The target was a short-chain dehydrogenase from an unclassified Mesorhizobium.

Target sequence: MTDPEKKSVVVTGAAGGMGQAICKKFVANGYFFIAGDANAARLIDSIGELNRSGQNAVAKPGDLRSKAYCEDLIDEAIGLTRAAGRPG

Starting nanobody sequence: QVQLVESGGGSVQAGGSLRLSCAASGVFSRFSLIGWFRQAPGKQREFVAAIMRDGKNAYYADSVKGRFTITRDNAKNTMYLQMDSLKPEDTAVYYCNAQSTRRYYYASNYWGQGTQVTVSS

Folding the sequences together gives this model.
Amino acid sequence: MTDPEKKSVVVTGAAGGMGQAICKKFVANGYFFIAGDANAARLIDSIGELNRSGQNAVAKPGDLRSKAYCEDLIDEAIGLTRAAGRPG
Amino acid sequence: QVQLVESGGGSVQAGGSLRLSCAASGVFSRFSLIGWFRQAPGKQREFVAAIMRDGKNAYYADSVKGRFTITRDNAKNTMYLQMDSLKPEDTAVYYCNAQSTRRYYYASNYWGQGTQVTVSS
């Protein structure tokens, strides 16, 4: 496998300890991702730091118990996949 | 290209108020999340407040909750931070931040140059 196809990923719980580690791995491997978490303060801070020199993640705070929020997370990820295309 | 310019910083005594502004050169409504961070000398930059595109979902750090209010005016491409009941520990350089969902491009993260807020006791 030469290069992975660029895909958008949804990471829930992204502000938690495991979630932050997952987000760092995605940034290191060049994925785009939407990061969701109910703790907006921690989410925005951690994703902002990851994006300081790059353009790999979007923070989207919200309540994972909300169907509308979860659907919006998926829609954002689908939109990022289409916008990202296949970089050469 | 997007430029973010902060204004409204200054010096006040404890208990006073300041209102920060962040003006964007682009269409502000493209930003899914816009907000404020601050950095005091010798400390890490920390989150202060953020507001989503709909203008209704606002988030605050515990240290400023109840004292600071963030608002956004998409028509004027401007975000505001009203800071009331200021304390010496609020002294910092305040940075405007904007994150966009780029449905046509990759996601973007933009920062302003910062504005100084000094609160003396």

Nothing here was measured in an experiment; the structures and the effects on binding were all computational predictions.

## Variant 1: CDR1 and CDR3

We begin with Leu33Trp/Thr101Arg/Tyr106Met, numbering sequentially along each chain. This variant was inferior to the starting design by the score. Originally, the binder's Leu33 lay against target Ile44, its Thr101 hydrogen-bonded to target Glu76, and its Tyr106 rested on target Phe32. With all three replaced, the binder could not be placed reliably, so no single substitution could be blamed.

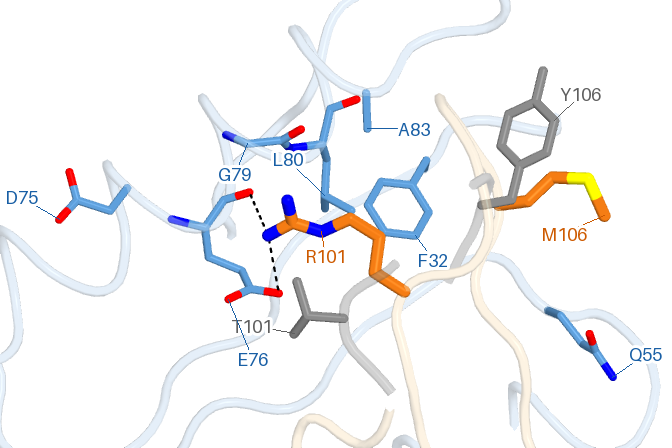
Thr101Arg/Tyr106Met near target Phe32, Glu76 and Leu80, with old side chains in gray, new ones in orange and target residues in blue. Dashes in these pictures mark polar contacts in a single prediction; the description keeps to bonds found in a majority of the models.

## Variant 2: Position 108

Next came Ser108Leu, which was predicted to be advantageous and became the best design so far. The CDR3 serine had only grazed target Gln55. Leucine reached target Phe32, Asn56, Val58 and Leu80, and formed a backbone-to-backbone hydrogen bond with Gln55. In the binder's framework, Arg45 gained packing against target Arg52, and Trp111 against target Gly48. Covering a largely hydrophobic patch plausibly accounted for the gain.

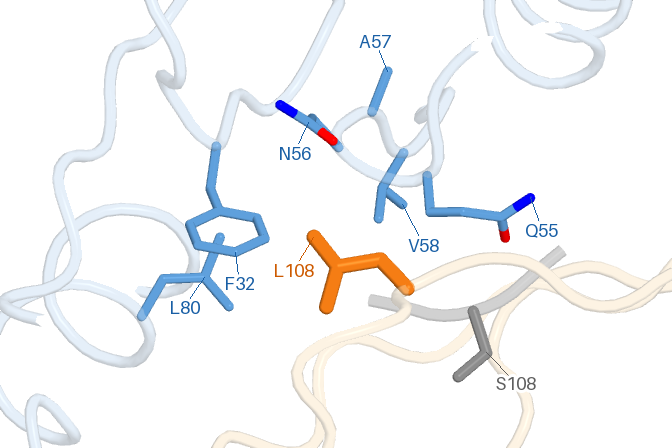
Ser108Leu among target Phe32, Gln55, Asn56, Val58 and Leu80.

## Variant 3: Positions 103, 108 and 109

Built on that design, Arg103Ser/Leu108Tyr/Asn109Ser was far inferior by the score. It replaced the new leucine, an asparagine lying against target Asn51 and Gln55, and an arginine that skimmed target Lys6 and Ala83. No dependable complex emerged. Tyrosine may have been too bulky for the leucine's site, but its effect was not isolated.

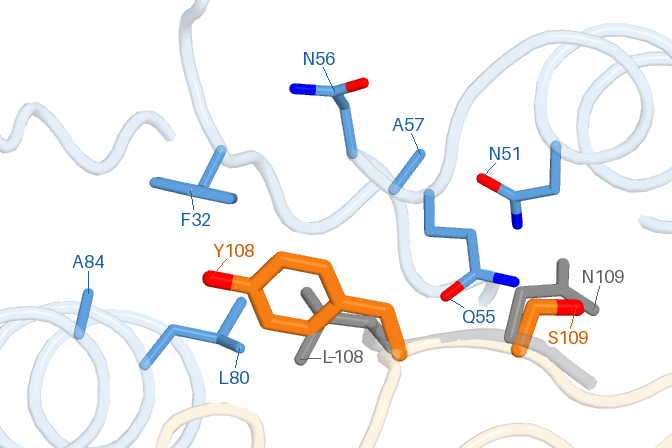
Leu108Tyr/Asn109Ser beside target Phe32, Asn51, Gln55 and Leu80.

## Variant 4: Position 109

On its own, Asn109Leu was predicted to be severely damaging. The asparagine had sat against target Asn51 and Gln55, whereas the leucine variant had no trustworthy binding geometry. Either the loss of the polar amide or the different shape could have been responsible.

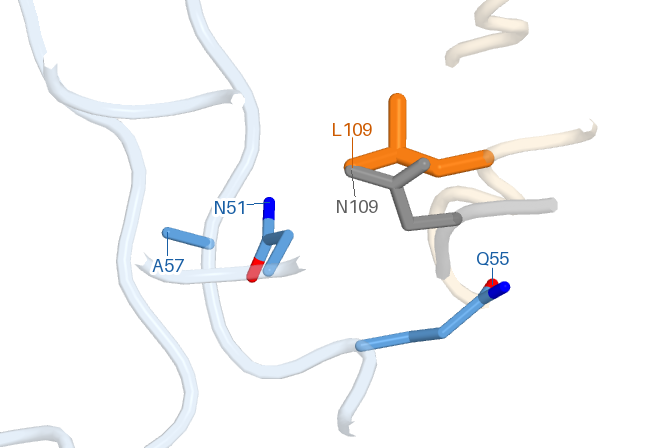
Asn109Leu with target Asn51, Gln55 and Ala57.

## Variant 5: Positions 100 and 101

The pair Ser100Tyr/Thr101Ile was, by the score, greatly inferior to the best design so far. Both small residues had lightly touched target Val58, and the threonine by then only brushed target Glu76 and Leu80. The new contacts could not be established, but perhaps this part of CDR3 had little room for larger side chains.

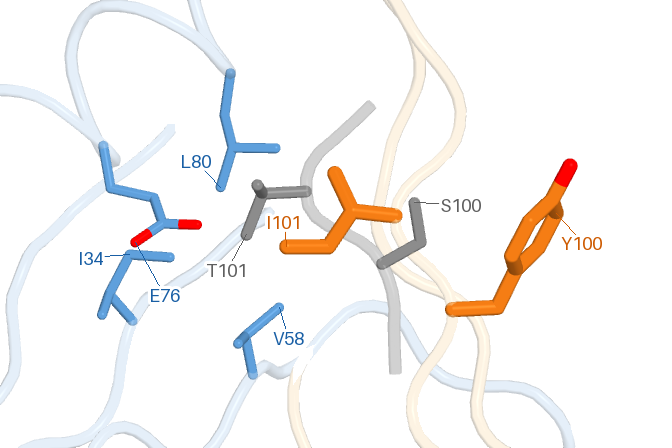
Ser100Tyr/Thr101Ile near target Ile34, Val58, Glu76 and Leu80.

## Variant 6: Position 33

Turning to CDR1, Leu33Gly was predicted to do heavy damage. Leucine had supplied a hydrophobic partner for Ile44 on a target helix, and without it the binder's position became uncertain. Glycine has no side chain and loosens the backbone, and both properties may have mattered.

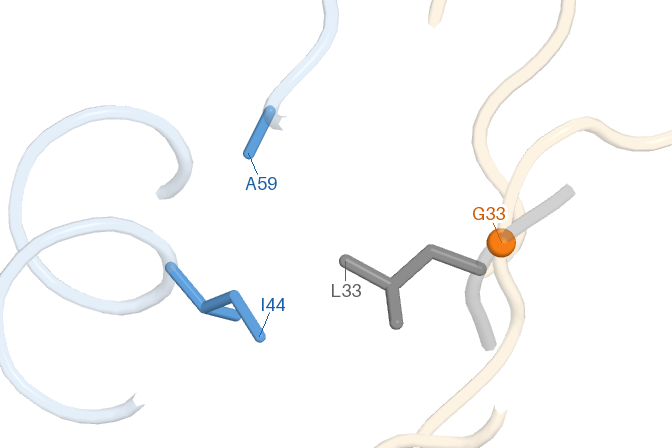
Leu33Gly opposite target Ile44 and Ala59.

## Variant 7: Positions 103 and 108

Arg103Tyr/Leu108Ser proved inferior by the score. The arginine had made only glancing contacts, while the leucine had covered target Phe32, Val58 and Leu80. This variant gave no reliable structure of the complex. Restoring serine probably surrendered the earlier gain, although the tyrosine could also have contributed.

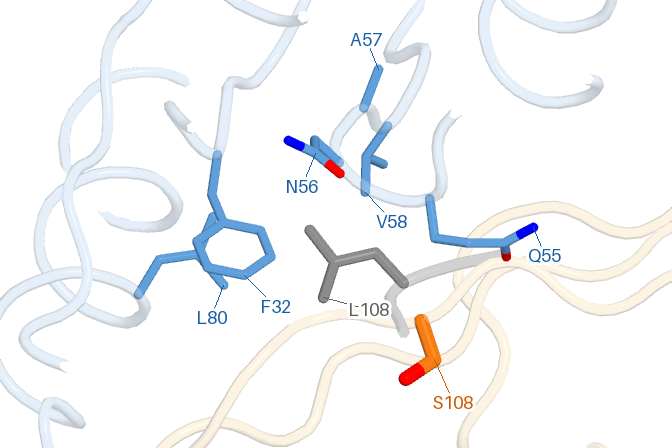
Leu108Ser near target Phe32, Val58 and Leu80, with the variant laid onto the earlier design's pose.

## Variant 8: Positions 102, 105 and 107

Arg102Ser/Tyr105Gly/Ala107Val was superior by the score, and all three substitutions were carried forward. The binder's Ala107 had packed only against target Gln55; valine added Phe32, Asn56, Ala57 and Val58. Position 102 had no stable contact before or after, while Gly105, unlike the tyrosine, brushed target Phe32, Leu80, Ala83 and Ala84.

Their neighbours changed roles too. Binder Thr101 packed against target Glu76 and regained its hydrogen bond, and binder Tyr106 returned to target Phe32. Meanwhile, binder Leu108 lost its packing on target Phe32 and Val58 and its backbone bond to Gln55. Valine seemed to have taken over much of the hydrophobic patch, though the credit belonged to the set.

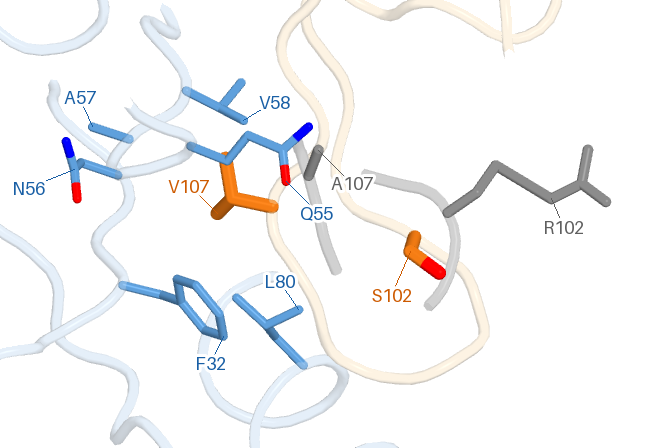
Arg102Ser/Ala107Val with target Phe32, Gln55, Asn56 and Val58, the old binder laid onto the new pose.

## Variant 9: Positions 100, 107 and 108

The prediction for Ser100Val/Val107Leu/Leu108Val was that it would be highly damaging. Binder Ser100 and Leu108 had made only faint contacts, but Val107 had nestled against target Phe32 and the stretch from Gln55 to Val58. A longer side chain may have spoiled that fit, although there was no credible pose to confirm it.

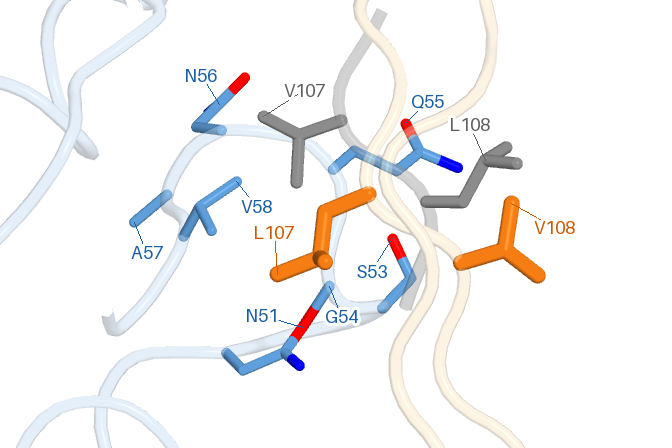
Val107Leu/Leu108Val alongside target Asn51, Gln55, Asn56 and Val58.

## Variant 10: Position 32

Ser32Leu, in CDR1, was predicted to be tolerated, with essentially no change, and was not kept. Serine had just reached target Val58, whereas leucine packed against both Val58 and Glu76. Binder Gln99 also gained packing on target Val58, but binder Thr101 lost its packing on target Glu76. The gains and the loss may have cancelled.

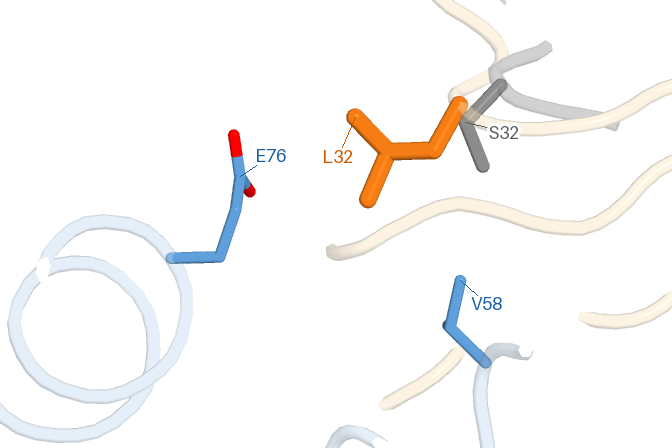
Ser32Leu next to target Val58 and Glu76.

## Variant 11: Position 109 again

Asn109Val came out superior by the score and joined the best design so far. Valine preserved the packing against target Asn51 and Gln55, and the hydrogen bond from its own backbone to Gln55. The asparagine's bonds to the target backbone at Asn51 and Gly54 disappeared, as did the bond between binder Thr101 and target Glu76.

So the amide was dispensable, though the contacts did not explain the improvement. Recall that leucine had fared badly here, in an earlier version of the loop. That suggested a preference for valine's compact shape, beyond hydrophobicity alone.

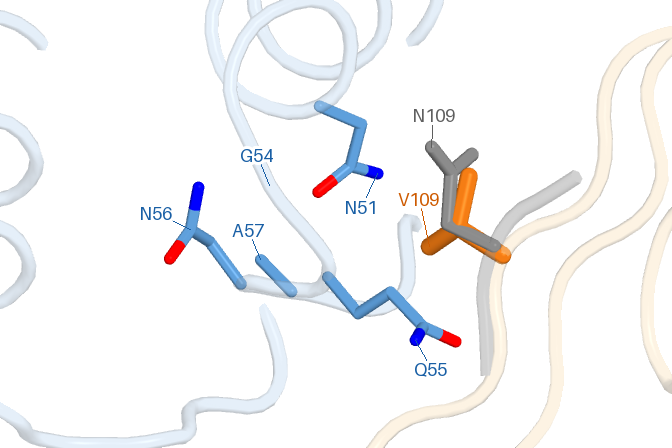
Asn109Val beside target Asn51, Gly54 and Gln55.

## Variant 12: Positions 100, 106 and 108

Ser100Asp/Tyr106Phe/Leu108Ile was predicted to be strongly damaging. The tyrosine had leaned on target Lys6 and Phe32, while the serine and leucine had skimmed target Val58 and Gln55, respectively. The variant's placement was unresolved. A charge near hydrophobic Val58 was one possible cause, and isoleucine's branching close to the loop backbone was another.

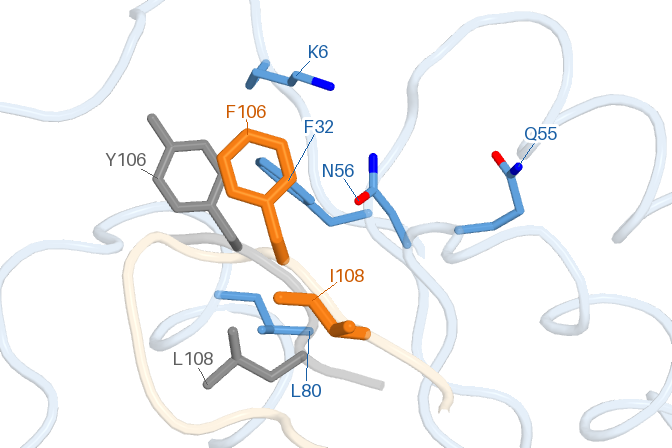
Tyr106Phe/Leu108Ile near target Lys6, Phe32 and Gln55.

## Variant 13: Positions 100, 101 and 109

By the score, Ser100Gly/Thr101Ser/Val109Thr was far inferior. Position 100 still grazed target Val58, and threonine at 109 retained the valine's contacts. Position 101, however, went from packing against target Glu76 and Leu80 to touching them only lightly. That hardly explained so large a drop; extra flexibility at 100 or polarity at 109 may have added to it.

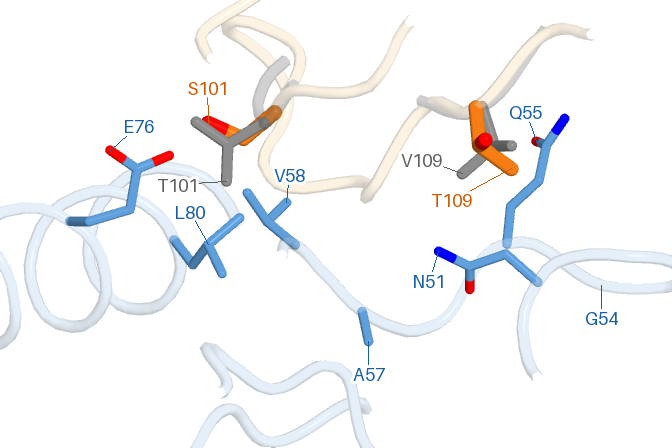
Thr101Ser/Val109Thr with target Asn51, Gln55, Glu76 and Leu80.

## Variant 14: Position 101

The single substitution Thr101Trp was predicted to be very damaging. Threonine had fitted against Glu76 and Leu80 on a target helix, and with tryptophan no convincing arrangement was found. The large indole ring most likely exceeded the available space.

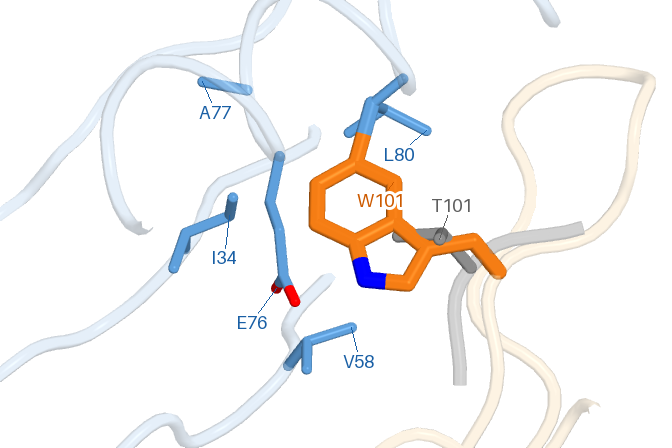
Thr101Trp among target Ile34, Val58, Glu76 and Leu80.

## Variant 15: Position 103

Arg103Lys was about level by the score, so arginine stayed. Each side chain made only marginal contact with target Ala83. Exchanging one flexible positive residue for another at the edge of the interface apparently mattered little.

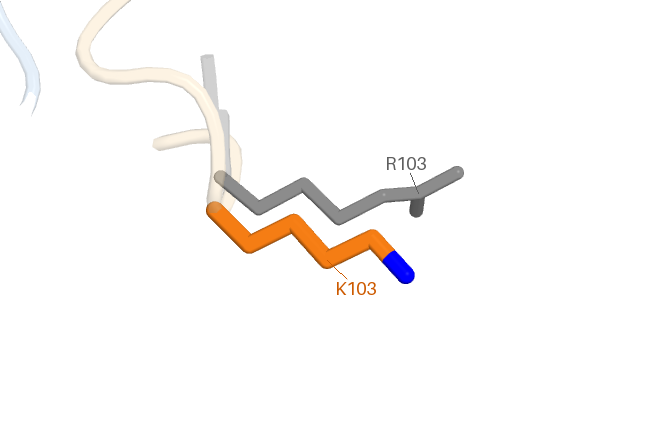
Arg103Lys, with no target residue close enough to be drawn.

## Variant 16: Position 33 again

Leu33Ile was greatly inferior by the score. Leucine's contact with target Ile44 gave way to a complex that could not be modelled with confidence. Isoleucine is just as large and similarly hydrophobic, but branches nearer the backbone. Together with the glycine result, this suggested that the site depended on leucine's particular shape.

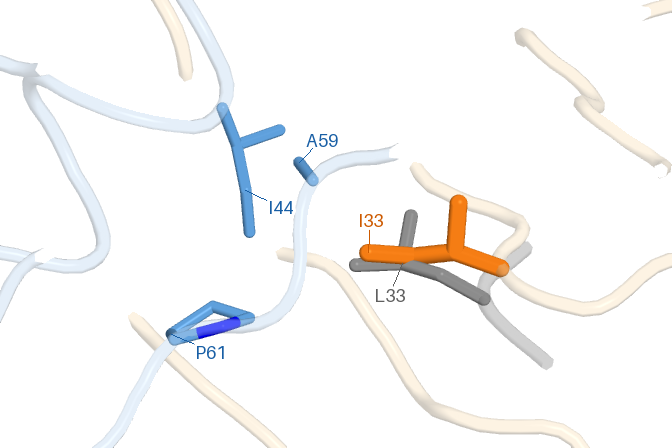
Leu33Ile facing target Ile44, Ala59 and Pro61.

## Variant 17: Positions 52 and 106

Met52Glu/Tyr106Gly was predicted to be advantageous, and both substitutions were kept. In CDR2, glutamate brushed target Pro61 just as methionine had. In CDR3, glycine gave up the tyrosine's packing on target Lys6 and Phe32, leaving faint contacts with Phe32 and Leu80. The contacts therefore offered no explanation. Glycine may have relaxed the loop, but neither substitution was tested alone.

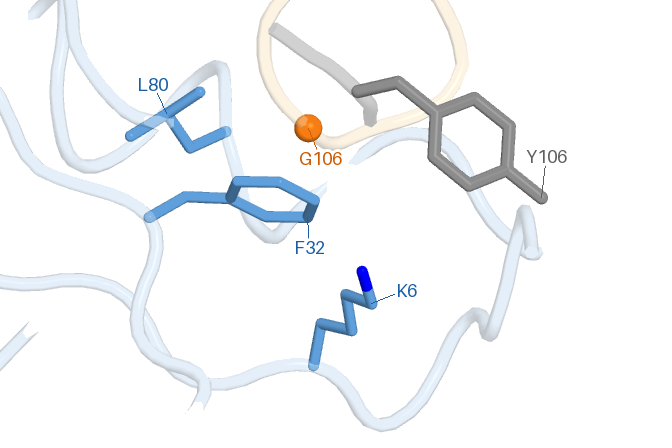
Tyr106Gly near target Lys6, Phe32 and Leu80.

## Variant 18: Position 104

Tyr104His was predicted to be tolerated but brought no clear benefit, and it was not adopted. Tyrosine had skimmed target Ala83, and histidine skimmed both Ala83 and Ala84. Neither ring appeared to contribute much to the interface.

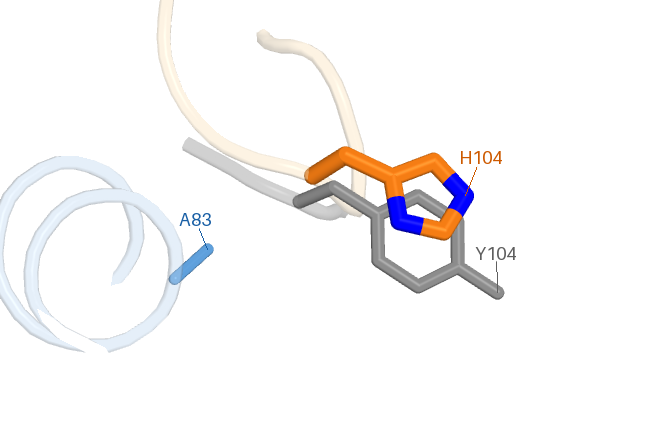
Tyr104His beside target Ala83.

## Variant 19: Positions 56 and 101

Against the best design so far, Lys56Ile/Thr101Ser was inferior by the score. Binder position 56, in CDR2, had no lasting contact either way. At 101, packing on target Leu80 was exchanged for a hydrogen bond to target Glu76, and the binder shifted. Its Gln99 gained packing on target Val58 and Ala59, its Ser102 backbone bonded to target Glu76, and its Arg45 no longer lay close to the like charge of target Arg52.

However, binder Val107 lost its packing on target Phe32 and Asn56. The lost packing may have outweighed the new hydrogen bonds, though the two substitutions could not be separated.

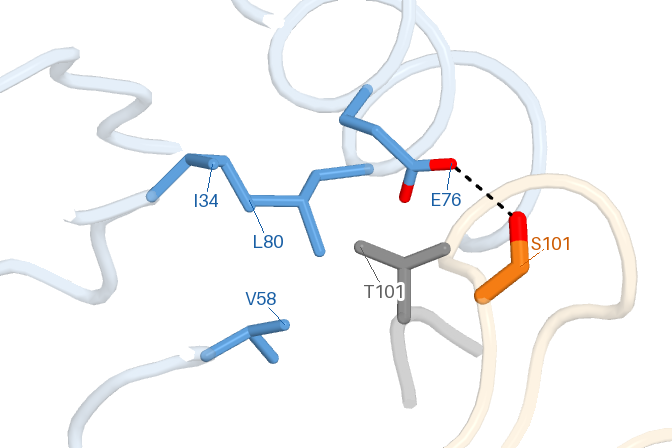
Thr101Ser with target Ile34, Val58, Glu76 and Leu80.

## What the predictions favored

The overall best was variant 17, carrying Met52Glu/Arg102Ser/Tyr105Gly/Tyr106Gly/Ala107Val/Ser108Leu/Asn109Val. It was far superior to the start by the score, and its interface was predicted with moderate confidence.

Final sequence: QVQLVESGGGSVQAGGSLRLSCAASGVFSRFSLIGWFRQAPGKQREFVAAIERDGKNAYYADSVKGRFTITRDNAKNTMYLQMDSLKPEDTAVYYCNAQSTSRYGGVLVYWGQGTQVTVSS

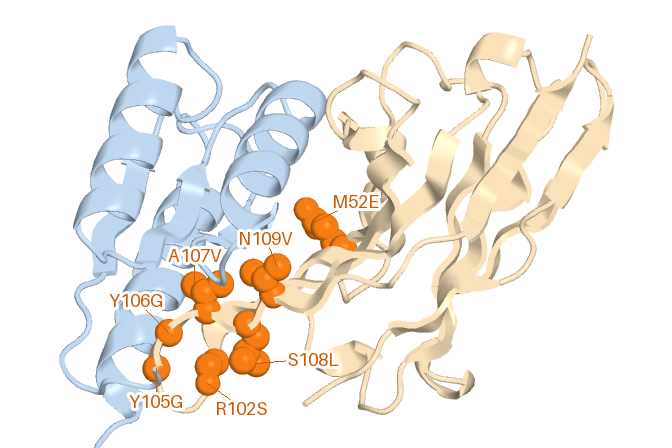
The whole final complex, with the target in pale blue, the binder in pale orange and side chains that differ from the start as orange spheres.

So what did this target want from a binder? Around target Ile44, the predictions favored a hydrophobic cover made of the binder's Leu33, Phe37, Phe47 and Tyr59. Of these, only Leu33 was varied, and neither glycine nor isoleucine could replace it. Binder Gln99 and Trp111, also never varied, hydrogen-bonded to the target backbone at Ala59 and Asn51, respectively.

In CDR3, the predictions favored compact, branched side chains: valine at 107 against target Phe32 and Gln55 through Val58, valine at 109 against target Asn51 and Gln55, and threonine at 101 against target Leu80. Leucine remained the choice at 108 even after its contacts faded. Glycines at 105 and 106 were favored as parts of combinations, while 103 and 104 accepted conservative substitutions.

The predictions argued against tryptophan at 101 and leucine at 109. Every variant that replaced the binder's Ser100, Thr101 or Leu108 also lost ground, although nearly all carried several substitutions. Overall, a close fit of modest side chains appeared to count for more than added bulk or extra hydrogen bonds.